A cysteine at the end of a helix, with glutamates and hydrophobic residues nearby, marked the binding site on the target, a transposon protein from the tick Haemaphysalis longicornis. The binder was a nanobody (VHH).

Target sequence: MRRASLPRADSPQAEFPVPVMPTYSEILSYYKATRIKFPHPHPKLQRQDQTALRSIQTNTFPHLSRLHKLYPTQYPKLCPKCNQVATLYHTAAGCHKIHKHPLTEEQWSEALCSADYDEQCRTIARAATGALETGALD

Starting nanobody: EVQLVESGGGVVQPGRSLRLSCAASGFTFRNYNMHWVRQAPGKGLEWIGNIDNSGDTIYNPSLKSLVTISRDDSTNTLYLQMNSLRAEDTAIYYCARADFMKRGIAYWGKGTLVTVSS

Predicted structure:
């Protein structure tokens, strides 16, 4: 085996190399297979919470780095609390200046994958707190 | 931490079948789409297929008739069944997990070597 081996899966960091896909059929099958499928919003959620959860799952819930891309003169890119890039993960889960018990990226991923009602409620609450604390929502 | 450990590789004669296993830990296995990929000597990475959290599979069309992916969520184990092996199937085989925060596959194991040789 002369080419570099893949990095180990024990830490965040290295992007997985894109597979070689010489045919259009392989390309389509691969990208269909790698599309993220999130659990449905739990039926007990109120409609506005179902909508919020879908926007969280699709990375469109209000957060500064996205708003900055859309309106670069109106919104900063960085979190006003800690000066890191205000991604959805950062504002909804990861910022220790916003959240008393911040989540790691893996813990956030676990929360997003959950179909559990109580976990979905916590996810929505975390995201709402982050958006309000950073000014992405009023 | 996420860990993926492949096993079941080794030397096998052409025309035979082989089943690889991947033991997963550090995450709620049943919630994640899982993939198999391989890299033959001197070649780029080749995607074999995936299995989603409902058990539905999508395969690389060029390998579809030769491979079957399955999962056992009660033992946190992913499987790859390979049939009618040929010399060009010699590769390191990697188990991989999807990541919701990064596009595509973001976690993989160290791999298990399969050598198809007389």
């Amino acid at each position: 085996m002369r080419r570099a081996s893949l990095p180990r899966a024990d830490s965040p960091q290295a992007e997985f190399p894109v597979p070689v896909m010489p045919t259009y059929s392989e390309i389509l099958s691969y990208y269909k297979a790698t599309r993220i499928k999130f659990p449905h919003p739990h039926p007990k959620l109120q409609r506005q919470d179902q909508t919020a959860l879908r926007s969280i799952q699709t990375n469109t819930f209000p957060h500064l780095s996205r708003l900055h891309k859309l309106y670069p003169t109106q919104y900063p890119k960085l979190c006003p609390k800690c000066n890191q890039v205000a991604t959805l993960y950062h504002t909804a889960a990861g910022c220790h200046k916003i959240h008393k018990h911040p989540l790691t990226e893996e813990q956030w991923s676990e929360a997003l994958c959950s179909a559990d009602y109580d976990e979905q409620c916590r996810t929505i609450a975390r995201a709402a707190t982050g958006a309000l604390e950073t000014g992405a929502l009023d | 931490e996420v860990q993926l450990v492949e096993s079941g590789g080794g030397v096998v004669q052409p025309g035979r079948s082989l089943r690889l296993s991947c033991a997963a830990s550090g995450f709620t296995f049943r919630n994640y789409n899982m993939h198999w990929v391989r890299q033959a000597p001197g070649k780029g990475l080749e995607w074999i297929g995936n299995i989603d959290n409902s058990g539905d599979t999508i395969y690389n069309p060029s390998l579809k008739s030769l491979v079957t992916i399955s999962r056992d969520d009660s033992t946190n184990t992913l499987y790859l069944q390979m049939n009618s092996l040929r010399a060009e199937d010699t590769a390191i085989y990697y188990c991989a997990r999807a990541d919701f925060m990064k596009r595509g596959i973001a976690y993989w194991g160290k791999g298990t070597l399969v050598t198809v040789s007389s």

All structures were modelled, and every binding outcome was predicted from them rather than measured. Each step edited the best design so far, called the reference. Numbering ran sequentially along each chain and followed no antibody scheme.

## Step 1: I58L

Binder Ile58, in CDR2, rested on the target helix at Ser29, Lys32 and Ala33. Applying I58L yielded a looser predicted binder. No reliable pose emerged, leaving the cause unclear, although isoleucine's branch near the backbone may have fitted this helix better.

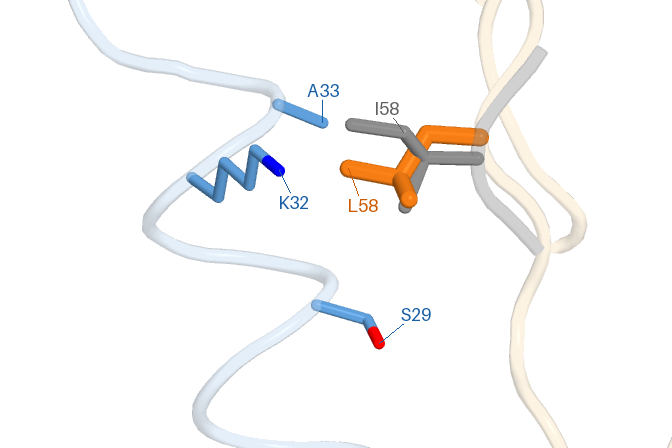
I58L beside target Ser29, Lys32 and Ala33, with the old side chain gray, the new one orange and target residues blue. Each close-up shows one of several predicted models, with close polar atoms joined by dashes; only those that persist from model to model count as bonds in the text.

## Step 2: H35S

Binder His35, in CDR1, lay against target Ala33 and Thr34. Relative to the reference, H35S weakened the predicted association. The variant could not be placed with confidence; serine was perhaps too short to reach the helix.

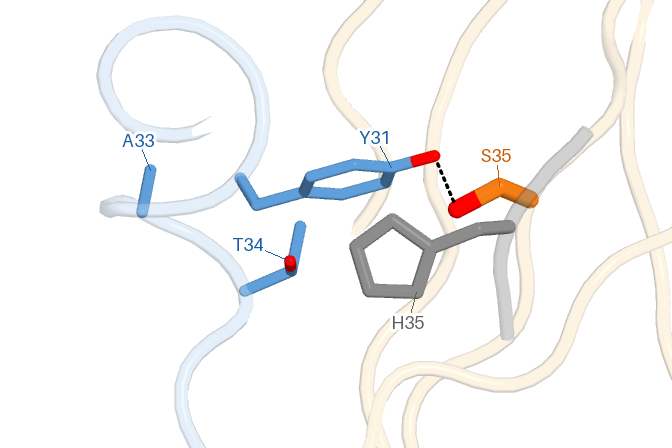
H35S near target Tyr31, Ala33 and Thr34.

## Step 3: S54R+F100V+Y107L

In the binder, CDR2 Ser54 had no steady partner, while in CDR3 Phe100 met target Ile36, Phe38 and Cys113, and Tyr107 grazed target Glu106. The prediction for the combined edits was much better binding, and this design became the reference.

Arg54 lay against target Lys37 despite their like charges, Val100 kept target Phe38 and Cys113, and Leu107 brushed target Arg8. Binder Asn33 and Asn53 gained hydrogen bonds to the target backbone at Arg35 and Lys37, respectively, while binder Trp108 left target Ala14 and Glu15. The smaller valine may have let the loops settle closer, but no edit was tested alone.

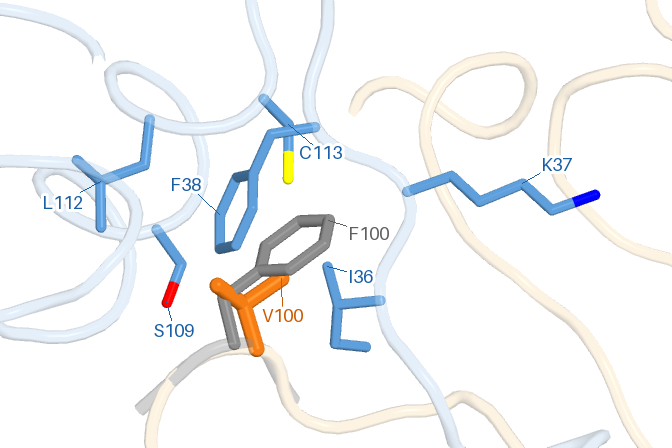
F100V among target Ile36, Phe38, Leu112 and Cys113.

## Step 4: I58L

In the new reference, binder Ile58 still touched target Ser29, Lys32 and Ala33. Here I58L gave a binder expected to hold more loosely. Leucine kept target Lys32 and Ala33 but lost Ser29, and binder Met101 left target Tyr89. Moving the branch point probably spoiled the fit.

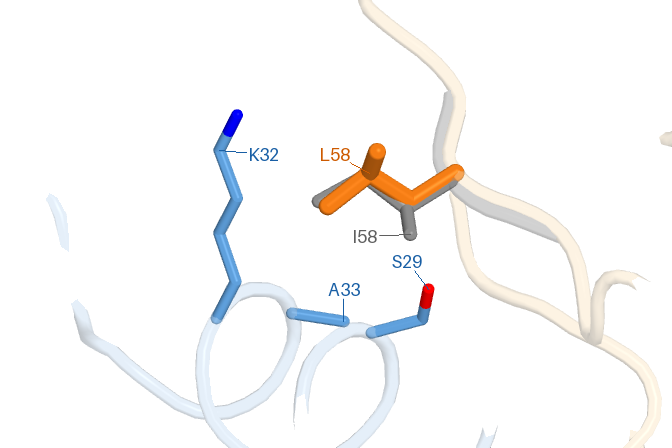
I58L against target Ser29, Lys32 and Ala33.

## Step 5: N53D

Binder Asn53, in CDR2, hydrogen-bonded to the backbone of target Lys37. N53D greatly weakened the computed association and left no dependable pose. Aspartate might seem suited to a nearby lysine, but it cannot donate a hydrogen bond to a backbone carbonyl, which may have been asparagine's role.

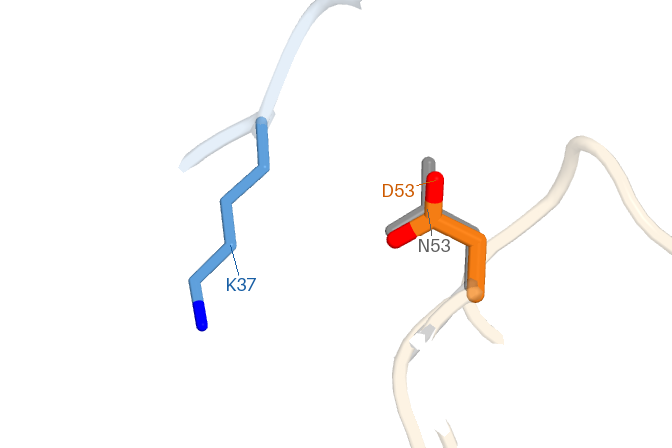
N53D near target Lys37, with the variant laid onto the earlier design's pose.

## Step 6: M101F

Binder Met101, in CDR3, contacted target Tyr89, Glu105 and Trp108. For M101F, much worse binding was predicted. The ring kept target Trp108 and reached Leu112 but lost Tyr89 and Glu105. Contacts gained by binder His35 with target Thr34, and binder Arg103 with target Tyr31, did not compensate. Flexible methionine probably followed this surface better than a rigid ring.

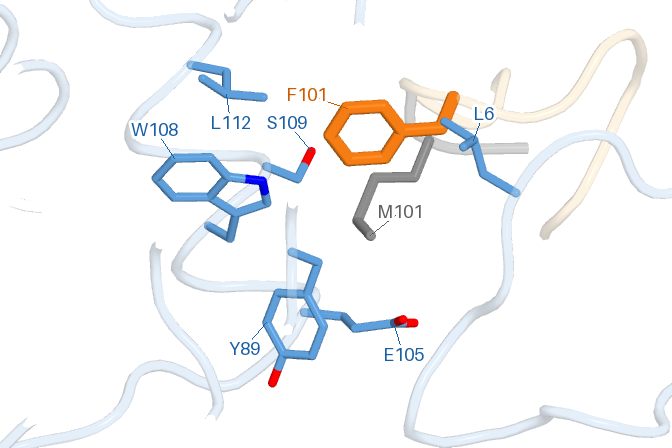
M101F among target Tyr89, Glu105, Trp108 and Leu112.

## Step 7: I105L

Binder Ile105, in CDR3, only skimmed target Phe16 and Tyr30. I105L yielded a far tighter predicted binder, which became the reference. Leucine settled against target Tyr30 and Thr34. Binder Asn33 and His35 gained hydrogen bonds to the backbone of target Ala33, Asn33 also met target Ile36, and binder Glu46 no longer sat near the like-charged target Glu26. Branching farther from the backbone plausibly brought the methyl groups within reach of the helix.

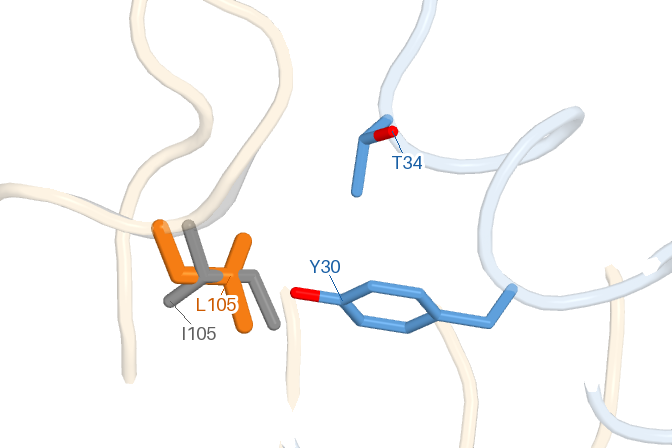
I105L beside target Tyr30 and Thr34.

## Step 8: N31Y+R97H+G104Q

In the binder, CDR1 Asn31 touched target Cys113, CDR3 Arg97 formed a salt bridge with target Glu106, and Gly104 grazed target Phe16, Tyr30 and Thr34. Together, the edits sharply weakened the predicted association. No trustworthy pose remained. Histidine, being mostly neutral, would probably forfeit the salt bridge, but either of the other edits could also have contributed.

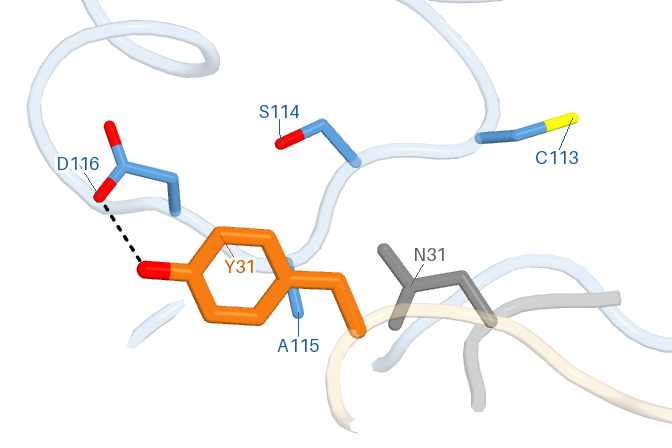
N31Y near target Cys113, Ser114, Ala115 and Asp116.

## Step 9: G26T+N53R+V100E

Binder Gly26, in CDR1, brushed target Glu106, and binder Asn53 bonded to the backbone of target Lys37. Binder Val100 sat among target Ile36, Phe38, Ser109, Leu112 and Cys113. The forecast for these edits was much worse binding. The pose was uncertain; a charge in valine's largely nonpolar niche was one possible cause, though not an isolated one.

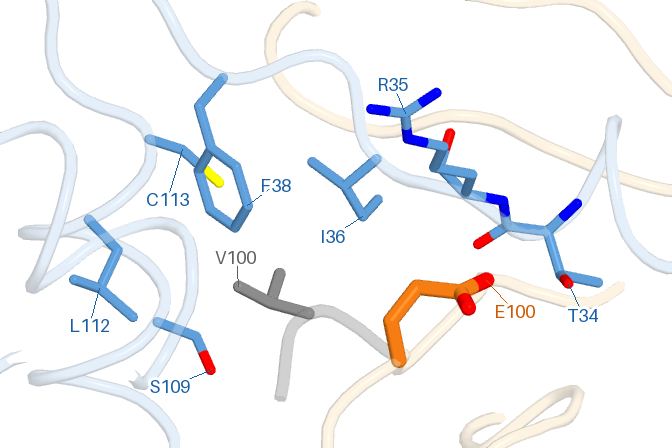
V100E among target Ile36, Phe38, Leu112 and Cys113, overlaid on the earlier design's pose.

## Step 10: I58L

With Leu105 now in the binder, its Ile58 still covered target Ser29, Lys32 and Ala33. I58L produced a much looser binder in the model. Leucine retained those partners, and binder Pro61 lost target Ser25, a small change that did not explain so large a drop.

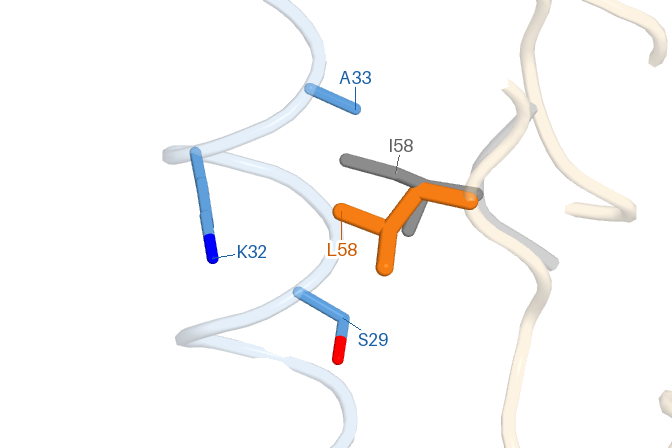
I58L alongside target Ser29, Lys32 and Ala33.

## Step 11: G26R+F27Y+L105I

In the binder's CDR1, Gly26 lightly touched target Glu106, and Phe27 grazed target Glu106 and Glu110; binder Leu105 rested on target Tyr30 and Thr34. Against the reference, these edits greatly weakened the modelled association. No reliable pose was found. Undoing the edit of step 7 may have been enough, so the CDR1 edits could not be judged.

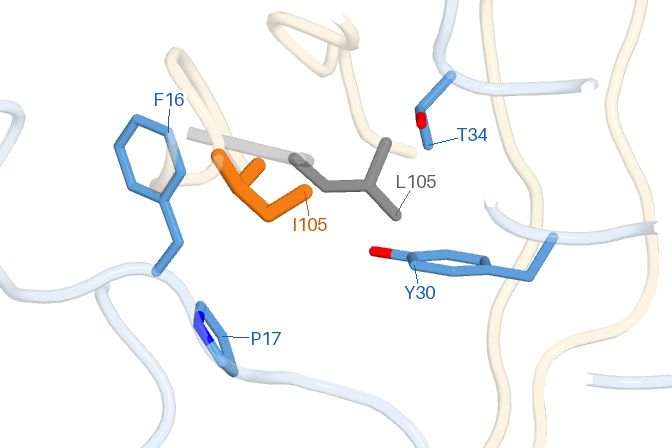
L105I near target Phe16, Pro17, Tyr30 and Thr34, superimposed on the earlier design's pose.

## Step 12: G104E

Binder Gly104, in CDR3, made only glancing contact with target Phe16, Tyr30 and Thr34. The prediction for G104E was far worse binding. The complex could not be modelled confidently. There may have been no room for a side chain, or the loop may have needed glycine's backbone freedom.

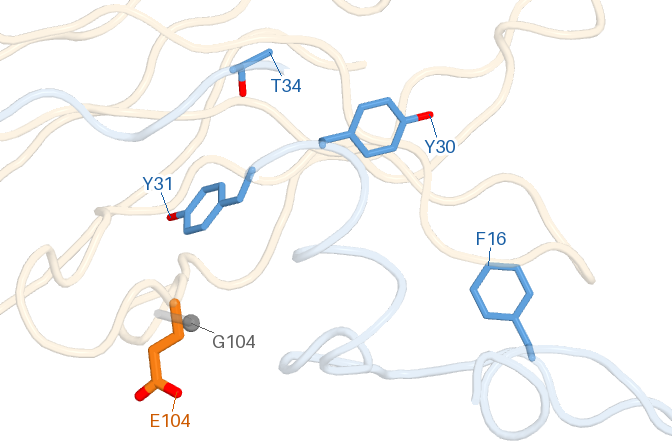
G104E near target Phe16, Tyr30, Tyr31 and Thr34.

## Step 13: D99H+V100M+G104N

In the binder's CDR3, Asp99 touched target Phe16, Val100 occupied the niche around target Phe38 and Leu112, and Gly104 skimmed target Phe16, Tyr30 and Thr34. The edits yielded a far looser predicted binder, with no credible pose. Loss of glycine would fit steps 8 and 12, although the effects were not separable.

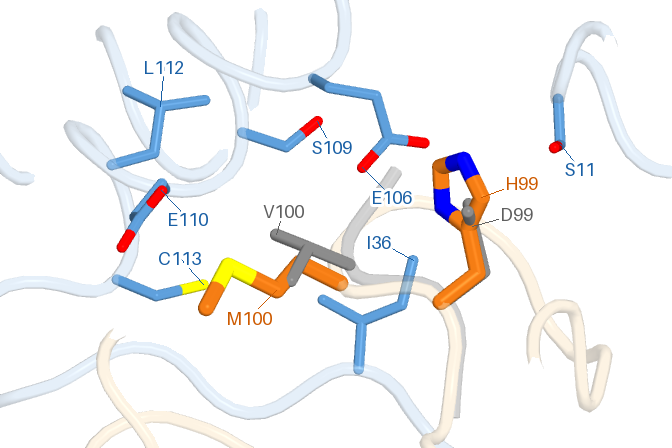
V100M and D99H with target Ser11, Ile36, Glu106, Ser109, Leu112 and Cys113.

## Step 14: Y32R

Binder Tyr32, in CDR1, lay against target Glu110 and hydrogen-bonded to it. Y32R strengthened the predicted association and was carried into the reference. Arginine formed a salt bridge with target Glu110 and touched Cys113. This charge pairing apparently outweighed the costs: binder Asn33 lost its backbone bond to target Arg35 and its contact with target Ile36, and binder Glu46 again approached target Glu26.

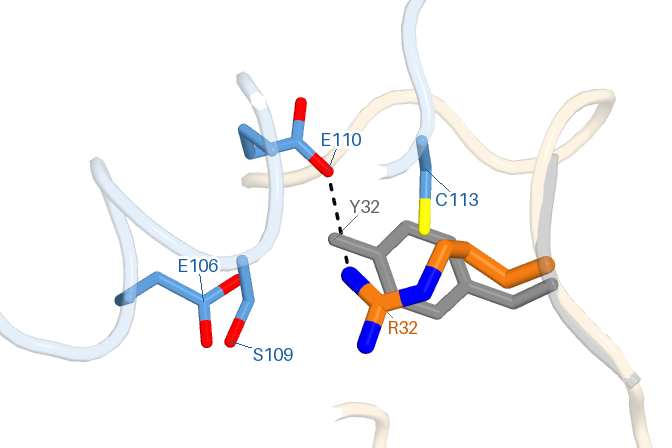
Y32R beside target Glu106, Ser109, Glu110 and Cys113.

## Step 15: H35T

Binder His35 still rested on target Ala33 and Thr34. H35T was computed to bind much worse. Threonine had no steady partner, and binder Asn33, Arg54 and Asp99 lost their contacts with target Ala33, Lys37 and Phe16, respectively, although binder Val100 gained target Ile36. Like serine, threonine was probably too short.

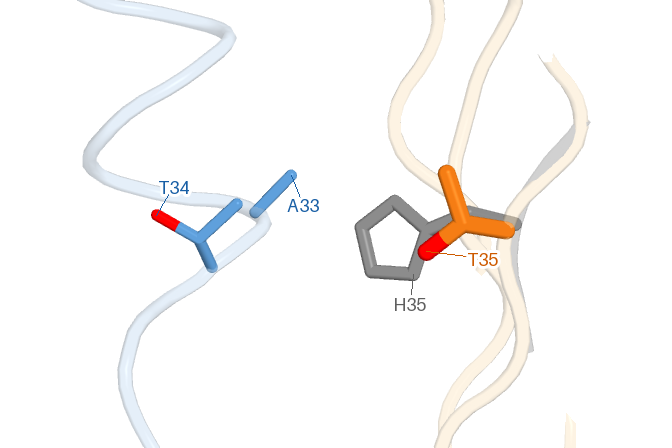
H35T beside target Ala33 and Thr34.

## Step 16: L105I

In this reference, binder Leu105 only brushed target Phe16, Pro17, Tyr30 and Thr34. L105I alone gave a much looser predicted binder. Isoleucine made no lasting contact, and binder Asn33, His35 and Arg54 lost their holds on target Ala33, Thr34 and Lys37, respectively. Leucine may therefore have mattered partly by seating neighbouring loops.

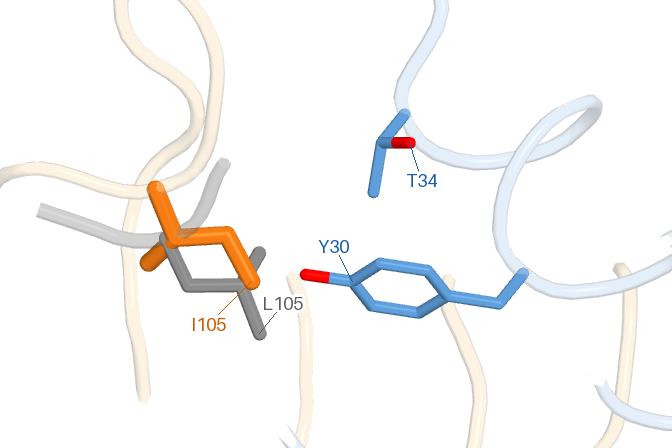
L105I beside target Tyr30 and Thr34.

## Step 17: R32Y+R103K+L105I

Binder Arg32 paired with target Glu110 and touched Cys113. In the binder's CDR3, Arg103 lay on target Tyr31 and Thr34, near the like-charged Arg35, while Leu105 grazed the surface around target Tyr30. Jointly, the edits greatly weakened the expected association.

Tyr32 hydrogen-bonded to target Ser109 and Glu110 in place of the salt bridge, Lys103 had no steady partner, and Ile105 scarcely reached target Tyr30. The reversions could explain the loss, leaving lysine's share unknown.

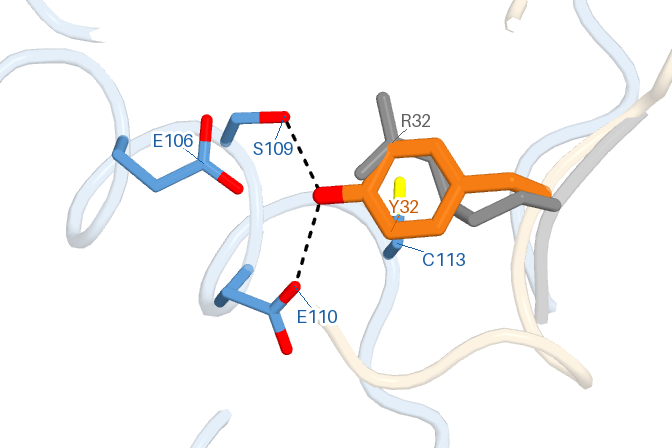
R32Y near target Glu106, Ser109, Glu110 and Cys113.

## Step 18: N31V+N53Q+V100H

In the binder, Asn31 hydrogen-bonded to the backbone of target Cys113, Asn53 grazed target Lys37, and Val100 met target Phe38, Ser109, Leu112 and Cys113. The prediction was much worse binding, without a dependable pose. Losing the amide at position 31 or crowding valine's niche with histidine could have contributed, but neither was isolated.

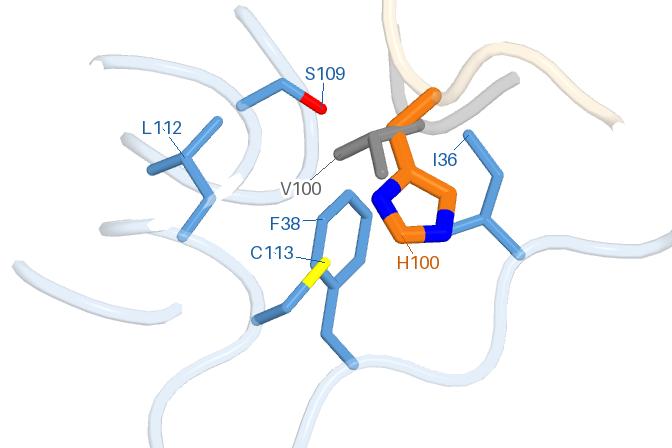
V100H among target Ile36, Phe38, Ser109, Leu112 and Cys113.

## Final design and target preferences

The best design was that of step 14, carrying Y32R+S54R+F100V+I105L+Y107L. It was predicted to bind far better than the start, with a confidently modelled interface.

Final nanobody: EVQLVESGGGVVQPGRSLRLSCAASGFTFRNRNMHWVRQAPGKGLEWIGNIDNRGDTIYNPSLKSLVTISRDDSTNTLYLQMNSLRAEDTAIYYCARADVMKRGLALWGKGTLVTVSS

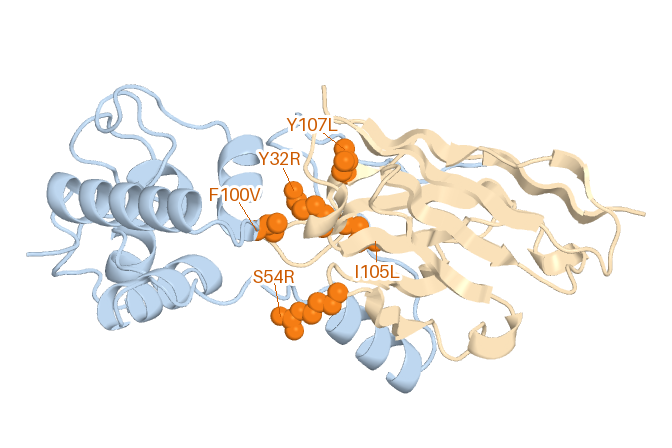
The final complex, with the target pale blue, the binder pale orange and side chains differing from the start as orange spheres.

At the target's acidic helix, the predictions favored arginines at binder positions 32 and 97, paired with target Glu110 and Glu106. Nearby, they favored flexible methionine at binder position 101 and accommodated compact valine at 100, although valine arrived only with other edits.

Along the helix spanning target Ser29 to Thr34, they favored binder His35, Ile58 and Leu105, with glycine at 104. The binder's framework also carried the interface, through Leu45, Trp47 and Asn60 to Ser62, and its Asp52 and Asp56 paired with target Lys37, but none of these was varied.

The predictions argued against shortening binder His35, giving Gly104 a large side chain, or placing aspartate at 53 or phenylalanine at 101. They also argued against treating isoleucine and leucine as interchangeable, since binder position 58 preferred the former and 105 the latter.